Side-chain substitutions in a minibinder against a Gcp-like protein

The target is a Gcp-like domain-containing protein from Mycoplasmopsis agassizii. Its site is mostly helical, with hydrophobic side chains bordered by polar and charged ones.

Target sequence: MILLVDTTNKDLLIAFFDSSYKLIKKIHFKNLKQKVETLDQSFKSILNEFNFKISDLKELYIAKGPGLFTGVRIALIYFQTFSLFHDFKIFTSDSFIFLDGEQLLIDAKGNKYFYKKNINDSEIKIGSENIEHFPEFNYDKIINNFSKYKEKFILEKDNSNIKEIYLKDPQIGKAKW

Starting binder, 63 residues: MDKKAEKYLKEFIKYLKEAIKRSDDEDFNKEWKKLLKLILEMLREGRRERRREERRRRRRRRR

Structure prediction before any mutation:
Amino acid sequence: MILLVDTTNKDLLIAFFDSSYKLIKKIHFKNLKQKVETLDQSFKSILNEFNFKISDLKELYIAKGPGLFTGVRIALIYFQTFSLFHDFKIFTSDSFIFLDGEQLLIDAKGNKYFYKKNINDSEIKIGSENIEHFPEFNYDKIINNFSKYKEKFILEKDNSNIKEIYLKDPQIGKAKW
Amino acid sequence: MDKKAEKYLKEFIKYLKEAIKRSDDEDFNKEWKKLLKLILEMLREGRRERRREERRRRRRRRR
Repeated sequence: MILLVDTTNKDLLIAFFDSSYKLIKKIHFKNLKQKVETLDQSFKSILNEFNFKISDLKELYIAKGPGLFTGVRIALIYFQTFSLFHDFKIFTSDSFIFLDGEQLLIDAKGNKYFYKKNINDSEIKIGSENIEHFPEFNYDKIINNFSKYKEKFILEKDNSNIKEIYLKDPQIGKAKW
Repeated sequence: MDKKAEKYLKEFIKYLKEAIKRSDDEDFNKEWKKLLKLILEMLREGRRERRREERRRRRRRRR
């Protein structure tokens, strides 16, 4: 079983591929604010539909951000927990892999955004201008040609030490100690 | 191997509990509480499965 999962932005995406990286099933929830239960239910539904066990997961492709504070961590932590008891490879990329235009902008909330000047830049910058319309993630581009796009992901050597790309937390209010 | 990975997850659980305490955002707290509950259930199930596997290995080696 080969999966691509993204929870870093406003949507939930799970794509299931065969051993040749051809798309078998796509689960896509648009504008899903509460992702934890839906992620768990969706993954288990794939296991049940295809009569798989968790140990049949061989490769996971996942974006580690930047993105929404909660969303960046949900899929990472969910699958990292499975990696304590199951052997599978985790491949990561930043979230800009899902964008395909000149405007490489990701909403950071709070009148802030993450951006790159060029797609191949390693540096992710923070802007604070008011952006009316953020570009949509193009999941279909990635999942319909995944044999090529998987090469943009990097194999993580230590599944327990994957760091999310988090540059700012715009959604946590102040807490007094 | 398993000791290192278990330590990492314990540190994350500690971090998650603290983040819930600091935040006044109900939607944030609701989501993190669900994640915490789910991870704890996954740990219990994973440990239970690991113990069954160790018993099976021990029975196969016994002569």

Two binder helices face the target stretches Lys33 to Asp40 and Phe69 to Phe85, along with a loop carrying Ser160. All structures and outcomes here come from computation, and none from experiment. Each candidate adds substitutions to the best binder so far, called the reference.

1. E6A + K34R + L38E + L43V. In the starting binder, Glu6 grazes target Leu84, Lys34 meets target Val36 and forms a salt bridge with Glu37, Leu38 touches target Asp40 and Tyr78, and Leu43 touches target Thr81 and Phe85. Swapping in this set is predicted to leave a much weaker binder. No reliable complex emerges. One plausible cause is repulsion between the new Glu38 and target Asp40.

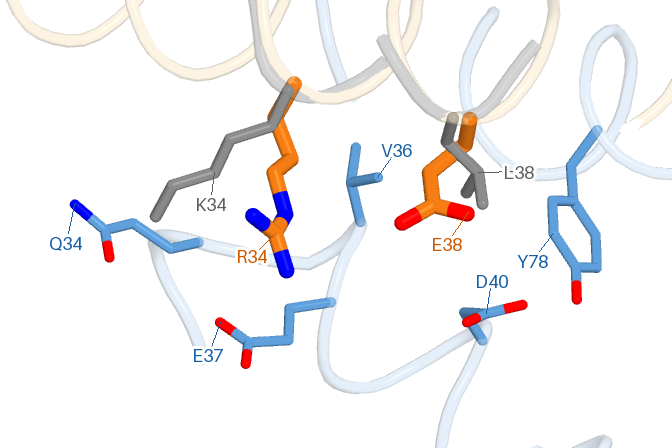
K34R + L38E near target Val36, Glu37, Asp40 and Tyr78, with old side chains gray, new ones orange and target residues blue. Here and below, any dashes link polar atoms that lie close in one sampled model; the text goes by what most predictions agree on, which may be fewer bonds.

2. Y8F + K30E + E31D + I39A. Binder Tyr8 touches target Ser160, Lys30 brushes target Gln34, and Ile39 meets target Ile77. Binder Glu31 contacts target Gln34, Val36 and Ile74 and hydrogen-bonds to the Lys35 backbone. In this variant, the predicted interaction is greatly weakened. The binder has no dependable placement, so contacts cannot identify the cause.

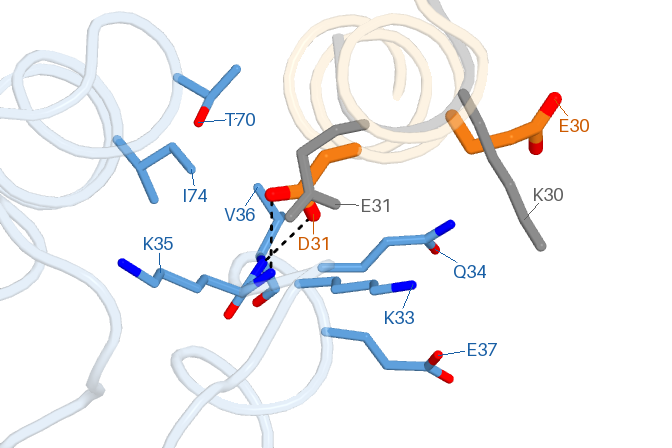
E31D + K30E near target Lys33, Gln34, Lys35 and Val36.

3. F12Y + E31D. Binder Phe12 rests against target Ile77, while Glu31 bonds to the target Lys35 backbone. The prediction for this pair: a worse binder. Tyr12 adds contact with target Arg73, and Asp31 bonds to the backbone of target Lys35 and Val36 but leaves Ile74. These contacts do not clearly explain the decline, and extra hydrogen bonds evidently guarantee no gain.

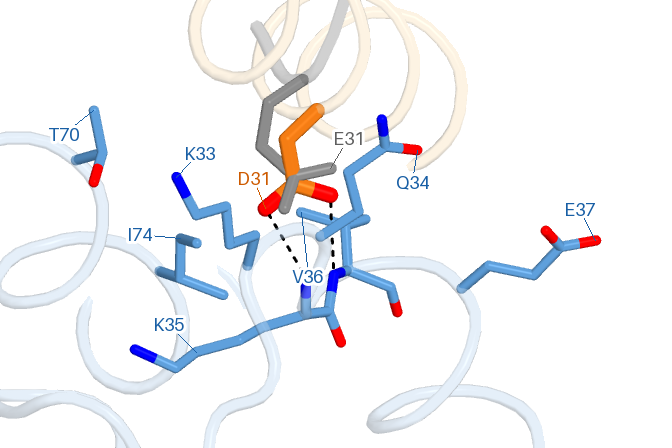
E31D beside target Gln34, Lys35, Val36 and Ile74.

4. L38N + L43W. Binder Leu38 lies against target Asp40 and Tyr78, and Leu43 against target Thr81 and Phe85. Against the reference, this candidate likely loses heavily on predicted binding. Its position on the target is uncertain. Asparagine may cover the target Tyr78 ring poorly, or tryptophan may be too bulky at position 43.

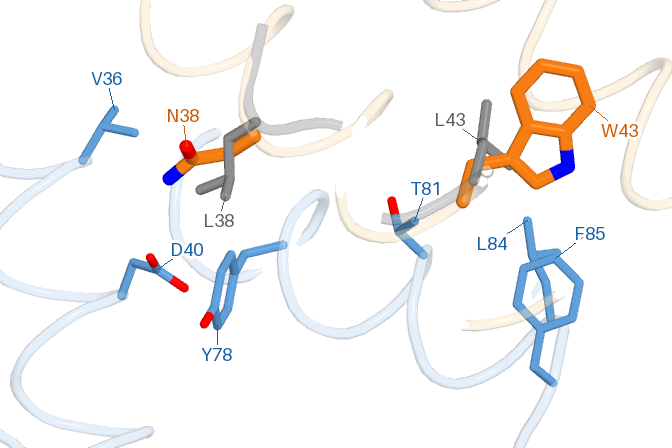
L38N + L43W with target Asp40, Tyr78, Thr81 and Phe85.

5. L9H + F12M + K34W + L38W. Binder Leu9 touches target Thr81, Phe12 target Ile77, Lys34 target Val36 and Glu37, and Leu38 target Asp40 and Tyr78. The modeled complex suggests that these substitutions loosen binding. His9 hydrogen-bonds to target Thr81, Met12 keeps target Ile77, and Trp34 gives up the salt bridge. Trp38 meets target Tyr78 and Phe82 while binder Met42 leaves that tyrosine, so the added bulk may partly displace existing packing.

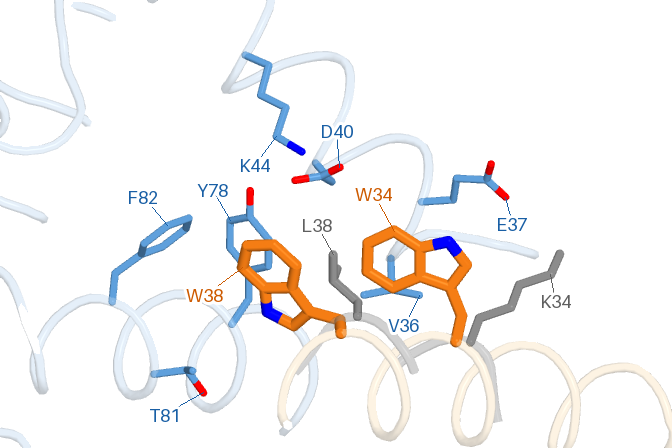
L38W + K34W with target Val36, Glu37, Tyr78 and Phe82.

6. A5D + L9Y + F12H + E31L. Binder Ala5 skims target Leu84 and Ser160, Leu9 and Phe12 meet target Thr81 and Ile77 respectively, and Glu31 bonds to target Lys35. Making these swaps is expected to leave a far weaker binder. No convincing bound arrangement appears. A leucine side chain cannot accept a hydrogen bond from the target backbone, which may contribute.

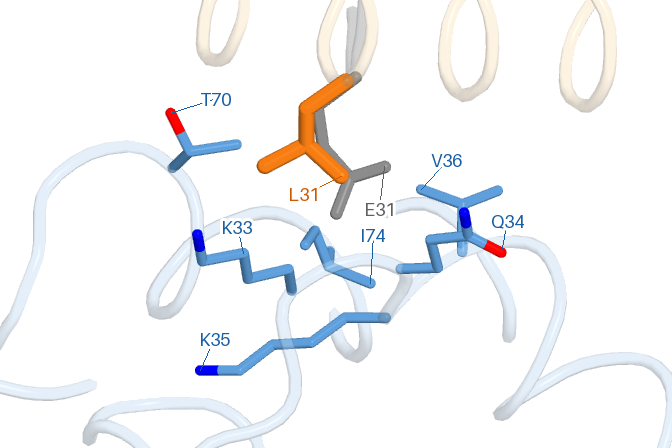
E31L beside target Gln34, Lys35 and Val36.

7. F12E + D25E + E31R + L43M. Binder Phe12 covers target Ile77, Glu31 bonds to target Lys35, and Leu43 meets target Thr81 and Phe85; the binder's loop residue Asp25 has no lasting partner. In this variant, the computed interaction is sharply weakened. The complex is unresolved, but a charge against target Ile77 and an arginine near target Lys33 and Lys35 both seem unfavorable.

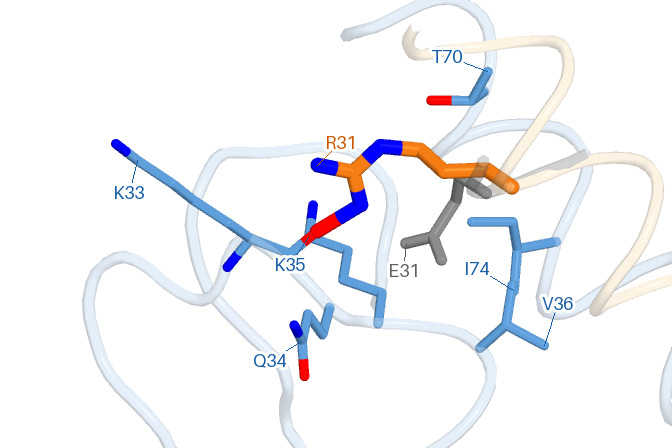
E31R near target Lys33, Gln34 and Lys35.

8. A5F + K34H + L38H + R50L. Binder Ala5 grazes target Leu84 and Ser160, Lys34 pairs with target Glu37, Leu38 meets target Asp40 and Tyr78, and Arg50 touches target Phe85. The computed result: a worse binder. Phe5 makes fuller contact and Leu50 keeps its partner, but His34 lacks the salt bridge. His38 bonds to target Glu37 and leaves Tyr78, possibly a poor trade of hydrophobic cover for a polar contact.

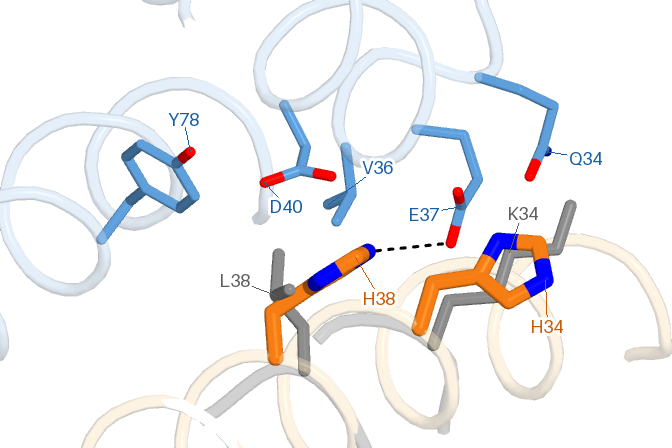
L38H + K34H with target Val36, Glu37, Asp40 and Tyr78.

9. F12Y + F28D + E31D + L40E. Binder Phe12 touches target Ile77, Phe28 meets target Phe69 and Ile172, and Glu31 bonds to target Lys35; binder Leu40 has no persistent contact. Against the reference, this set likely wins on predicted binding, and it becomes the new reference. The binder shifts, with hydrogen bonds from Tyr12 to the target Ser160 backbone, Tyr15 to target Arg73, Asp28 to target Thr70, and Asp31 to the target backbone at Lys35 and Val36. Binder Lys34 loses its salt bridge. Since F12Y + E31D alone fares worse, F28D, L40E or both make the difference in this background. Asp28 is the likelier contributor because Glu40 stays off the target.

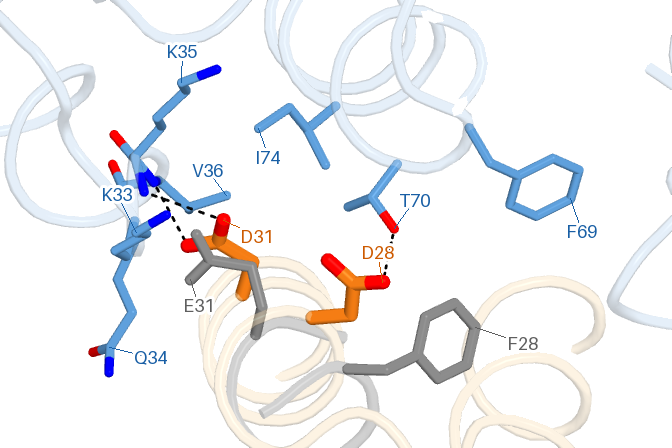
E31D + F28D with target Lys35, Val36, Phe69 and Thr70.

10. Y8F + Y15H + A19M + L35R. Binder Tyr8 touches target Leu84 and Ser160, Tyr15 meets target Arg73, Ile77 and Trp177, and Ala19 brushes target Ile172. Binder Leu35 sits among target Val36, Ile74, Ile77 and Tyr78. The modeled complex suggests much looser binding. The binder moves again: His15 loses target Arg73, Arg35 loses target Ile77 and Tyr78, and Tyr12 loses its backbone bond. A charge probably suits the hydrophobic surroundings of position 35 poorly.

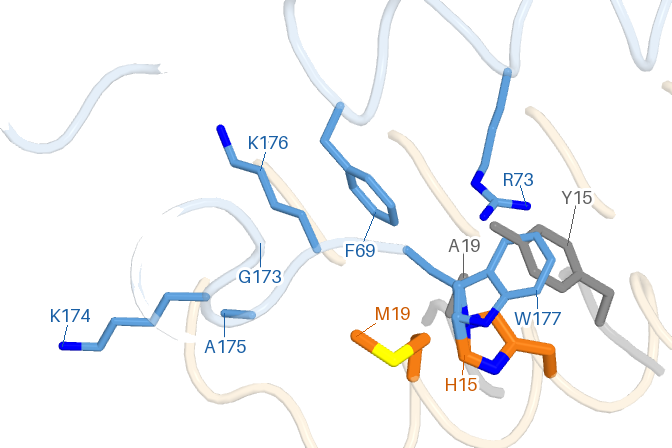
Y15H + A19M near target Phe69, Arg73 and Trp177.

11. R22E + L38I. Binder Arg22 touches target Ile172, and Leu38 meets target Asp40 and Tyr78. Swapping in this pair is predicted to leave a stronger binder, and both substitutions join the reference. Glu22 has no stable target contact, while Ile38 keeps the same partners. The contacts leave the gain unexplained; isoleucine's branching may fit better, or the altered charge may help.

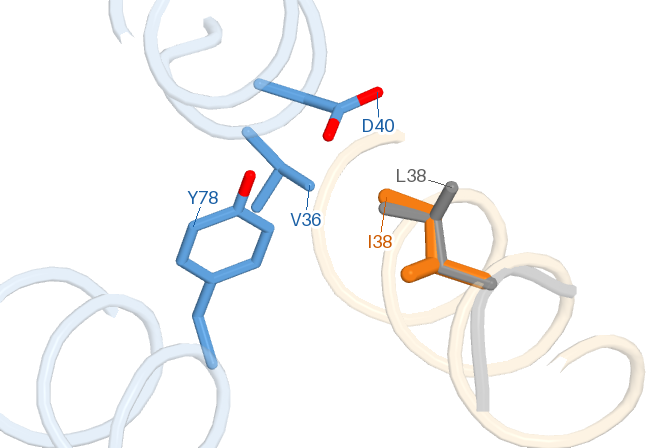
L38I beside target Val36, Asp40 and Tyr78.

12. A5L + L9N + Y12A + D31E. Binder Ala5 grazes target Leu84, Leu9 covers target Leu84 and Phe85, Tyr12 meets target Ile77, Gln80 and Ser160, and Asp31 bonds to target Lys35 and Val36. In this variant, the predicted interaction is greatly weakened. Leu5 gains contacts and Asn9 bonds to target Thr81, but Ala12 no longer reaches the target. Glu31 keeps its backbone bonds yet leaves target Ile74. Losing the tyrosine is a plausible major cost.

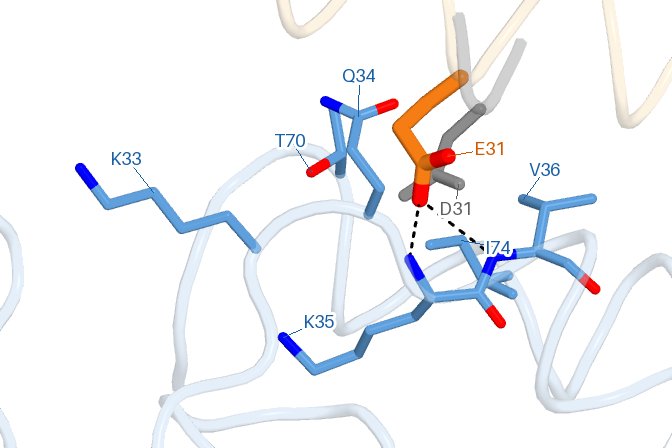
D31E beside target Gln34, Lys35, Val36 and Ile74.

13. K34V + I38W. Binder Lys34 touches target Val36 and Glu37, and Ile38 touches target Asp40 and Tyr78. The prediction: essentially no change in binding, so the reference stays. Val34 keeps the same partners. Trp38 spreads over target Tyr78, Thr81 and Phe82, while binder Ile39 and Met42 lose contact with the latter two. Gains and losses may cancel.

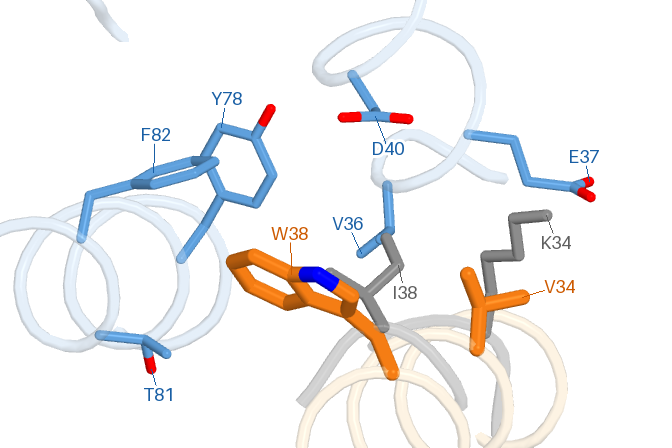
I38W + K34V with target Val36, Glu37, Tyr78, Thr81 and Phe82.

14. D28L + L35W. Binder Asp28 hydrogen-bonds to target Thr70, and Leu35 nestles among target Val36, Ile74, Ile77 and Tyr78. Against the reference, this pair likely loses by a wide margin on computed binding. No trustworthy placement results. Leu28 cannot make the side-chain hydrogen bond, and Trp35 may overfill its space; either could be responsible.

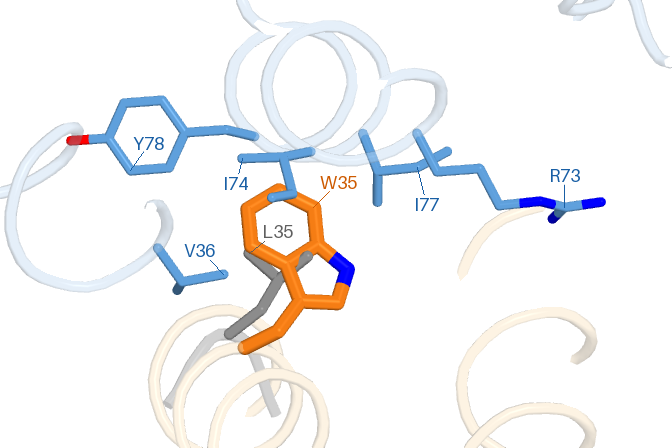
L35W among target Val36, Ile74, Ile77 and Tyr78.

15. A5W + I39N. Binder Ala5 lightly contacts target Leu84, and Ile39 rests on target Thr81. The modeled complex suggests that binding stays about the same, and neither substitution is kept. Trp5 meets target Phe85 as binder Met1 leaves it, and Asn39 hydrogen-bonds to target Thr81. Threonine offers both a methyl and a hydroxyl, which may let it accommodate either kind of neighbor.

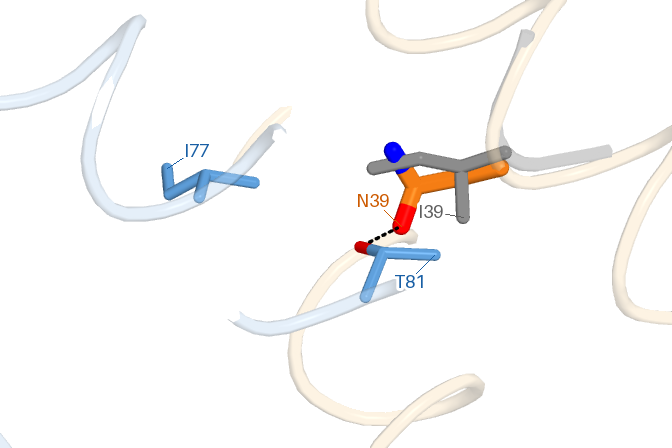
I39N beside target Ile77 and Thr81.

16. Y12W + L35I. Binder Tyr12 touches target Ile77 and Gln80 and bonds to the Ser160 backbone; binder Leu35 meets target Val36, Ile74, Ile77 and Tyr78. Introducing this pair is expected to leave a weaker binder. Trp12 reaches target Thr81 and Leu84 but lacks the hydrogen bond, and Ile35 loses target Ile74 and Ile77. Shape seems to matter here even when hydrophobic character is retained.

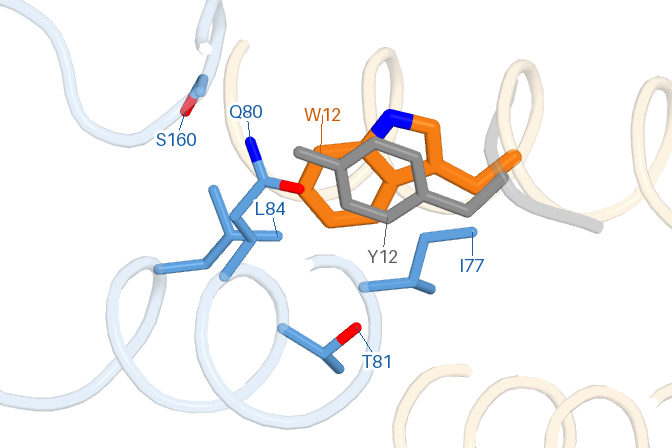
Y12W with target Ile77, Gln80, Leu84 and Ser160.

17. A5P + Y12F + K30Q + W32Y. Binder Ala5 skims target Leu84, Tyr12 bonds to target Ser160, Lys30 touches target Gln34, and Trp32 spans target Phe69, Thr70, Arg73 and Ile74. In this variant, the modeled interaction is weakened. Pro5 meets target Phe85, and Gln30 keeps its partner. Phe12 retains its packing without the hydrogen bond, while Tyr32 bonds to target Thr70 but loses Phe69 and Arg73. The missing hydroxyl at 12 and smaller ring at 32 may both count.

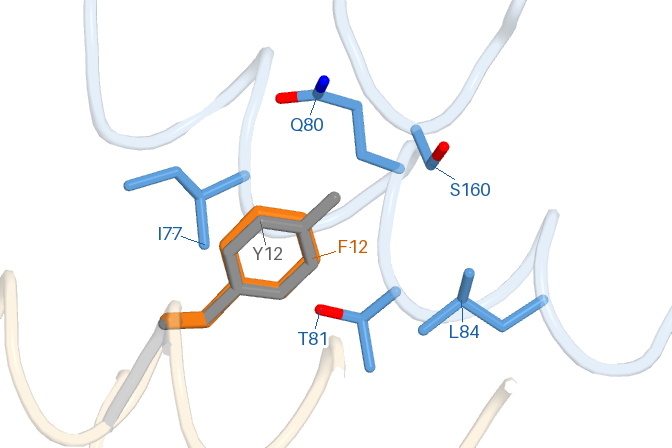
Y12F with target Ile77, Gln80 and Ser160.

18. L9P + Y15W + D27E + I39V. Binder Leu9 covers target Leu84 and Phe85, Tyr15 bonds to target Arg73, Asp27 bonds to target Gln34, and Ile39 meets target Thr81. The computed result: a far worse binder. Pro9 keeps only target Leu84, Trp15 touches target Arg73 without bonding, and Glu27 and Val39 make only glancing contact. Besides these losses, proline may distort the first helix.

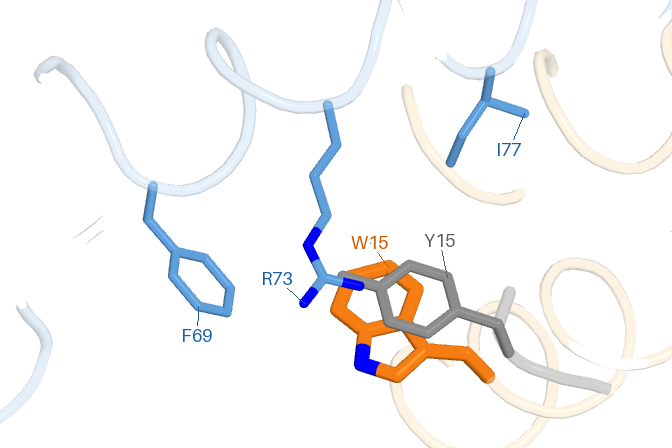
Y15W near target Phe69, Arg73 and Ile77.

19. M1V + D28H + D31E + L35W. Binder Met1 touches target Phe85, Asp28 bonds to target Thr70, Asp31 bonds to target Lys35 and Val36, and Leu35 sits among target Val36, Ile74, Ile77 and Tyr78. Against the reference, this set likely loses heavily on predicted binding. The bound arrangement is uncertain. As in candidate 14, removing Asp28 while enlarging position 35 is suspect, though the effects cannot be separated.

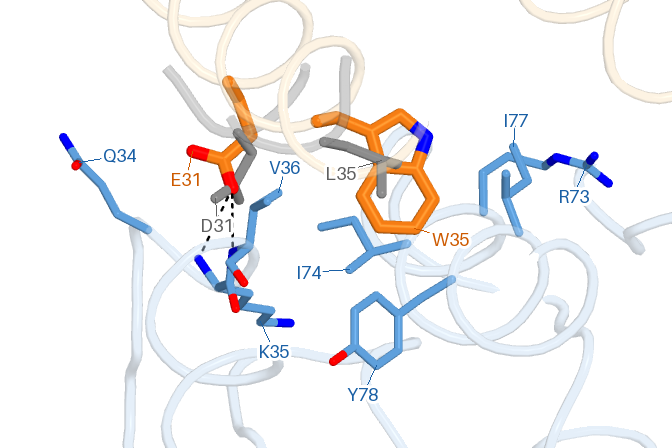
D31E + L35W with target Lys35, Val36, Ile74, Ile77 and Tyr78.

The best design is candidate 11, which carries F12Y + R22E + F28D + E31D + L38I + L40E. It is predicted to bind far better than the starting binder, and its interface is modeled with confidence.

Final sequence: MDKKAEKYLKEYIKYLKEAIKESDDEDDNKDWKKLLKIIEEMLREGRRERRREERRRRRRRRR

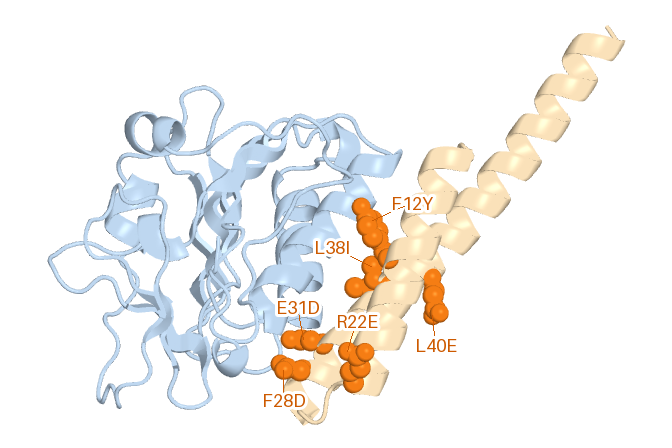
The whole final complex, with the target pale blue, the binder pale orange and side chains that differ from the start as orange spheres.

The predictions favor a fitted hydrophobic center on the binder's second helix. Leu35 sits among target Val36, Ile74, Ile77 and Tyr78, the broad ring of Trp32 covers target Phe69, Thr70, Arg73 and Ile74, and Met42 meets target Thr81, Phe82 and Phe85. Position 38 appears to prefer a nonpolar side chain against target Tyr78, such as isoleucine.

Around that center, they favor well-placed hydrogen bonds. Short acidic side chains at binder positions 27, 28 and 31 reach target Gln34, Thr70 and the Lys35 and Val36 backbone, respectively. On the first helix, tyrosines at 12 and 15 combine packing with bonds to target Ser160 and Arg73, while Leu9 covers target Leu84 and Phe85. Binder Tyr12 and Asp31 appear in an improvement only alongside Asp28 and Glu40, so they are best treated as a set. Binder positions 5, 34, 38 and 39 tolerate some variation.

Because every candidate combines substitutions, the cautions are inferences. The predictions disfavor charge, extra bulk or altered branching at binder position 35, acidic or small polar residues at 38, proline within the first helix, and replacements that remove the hydrogen bonds at 12, 15, 27, 28 or 31.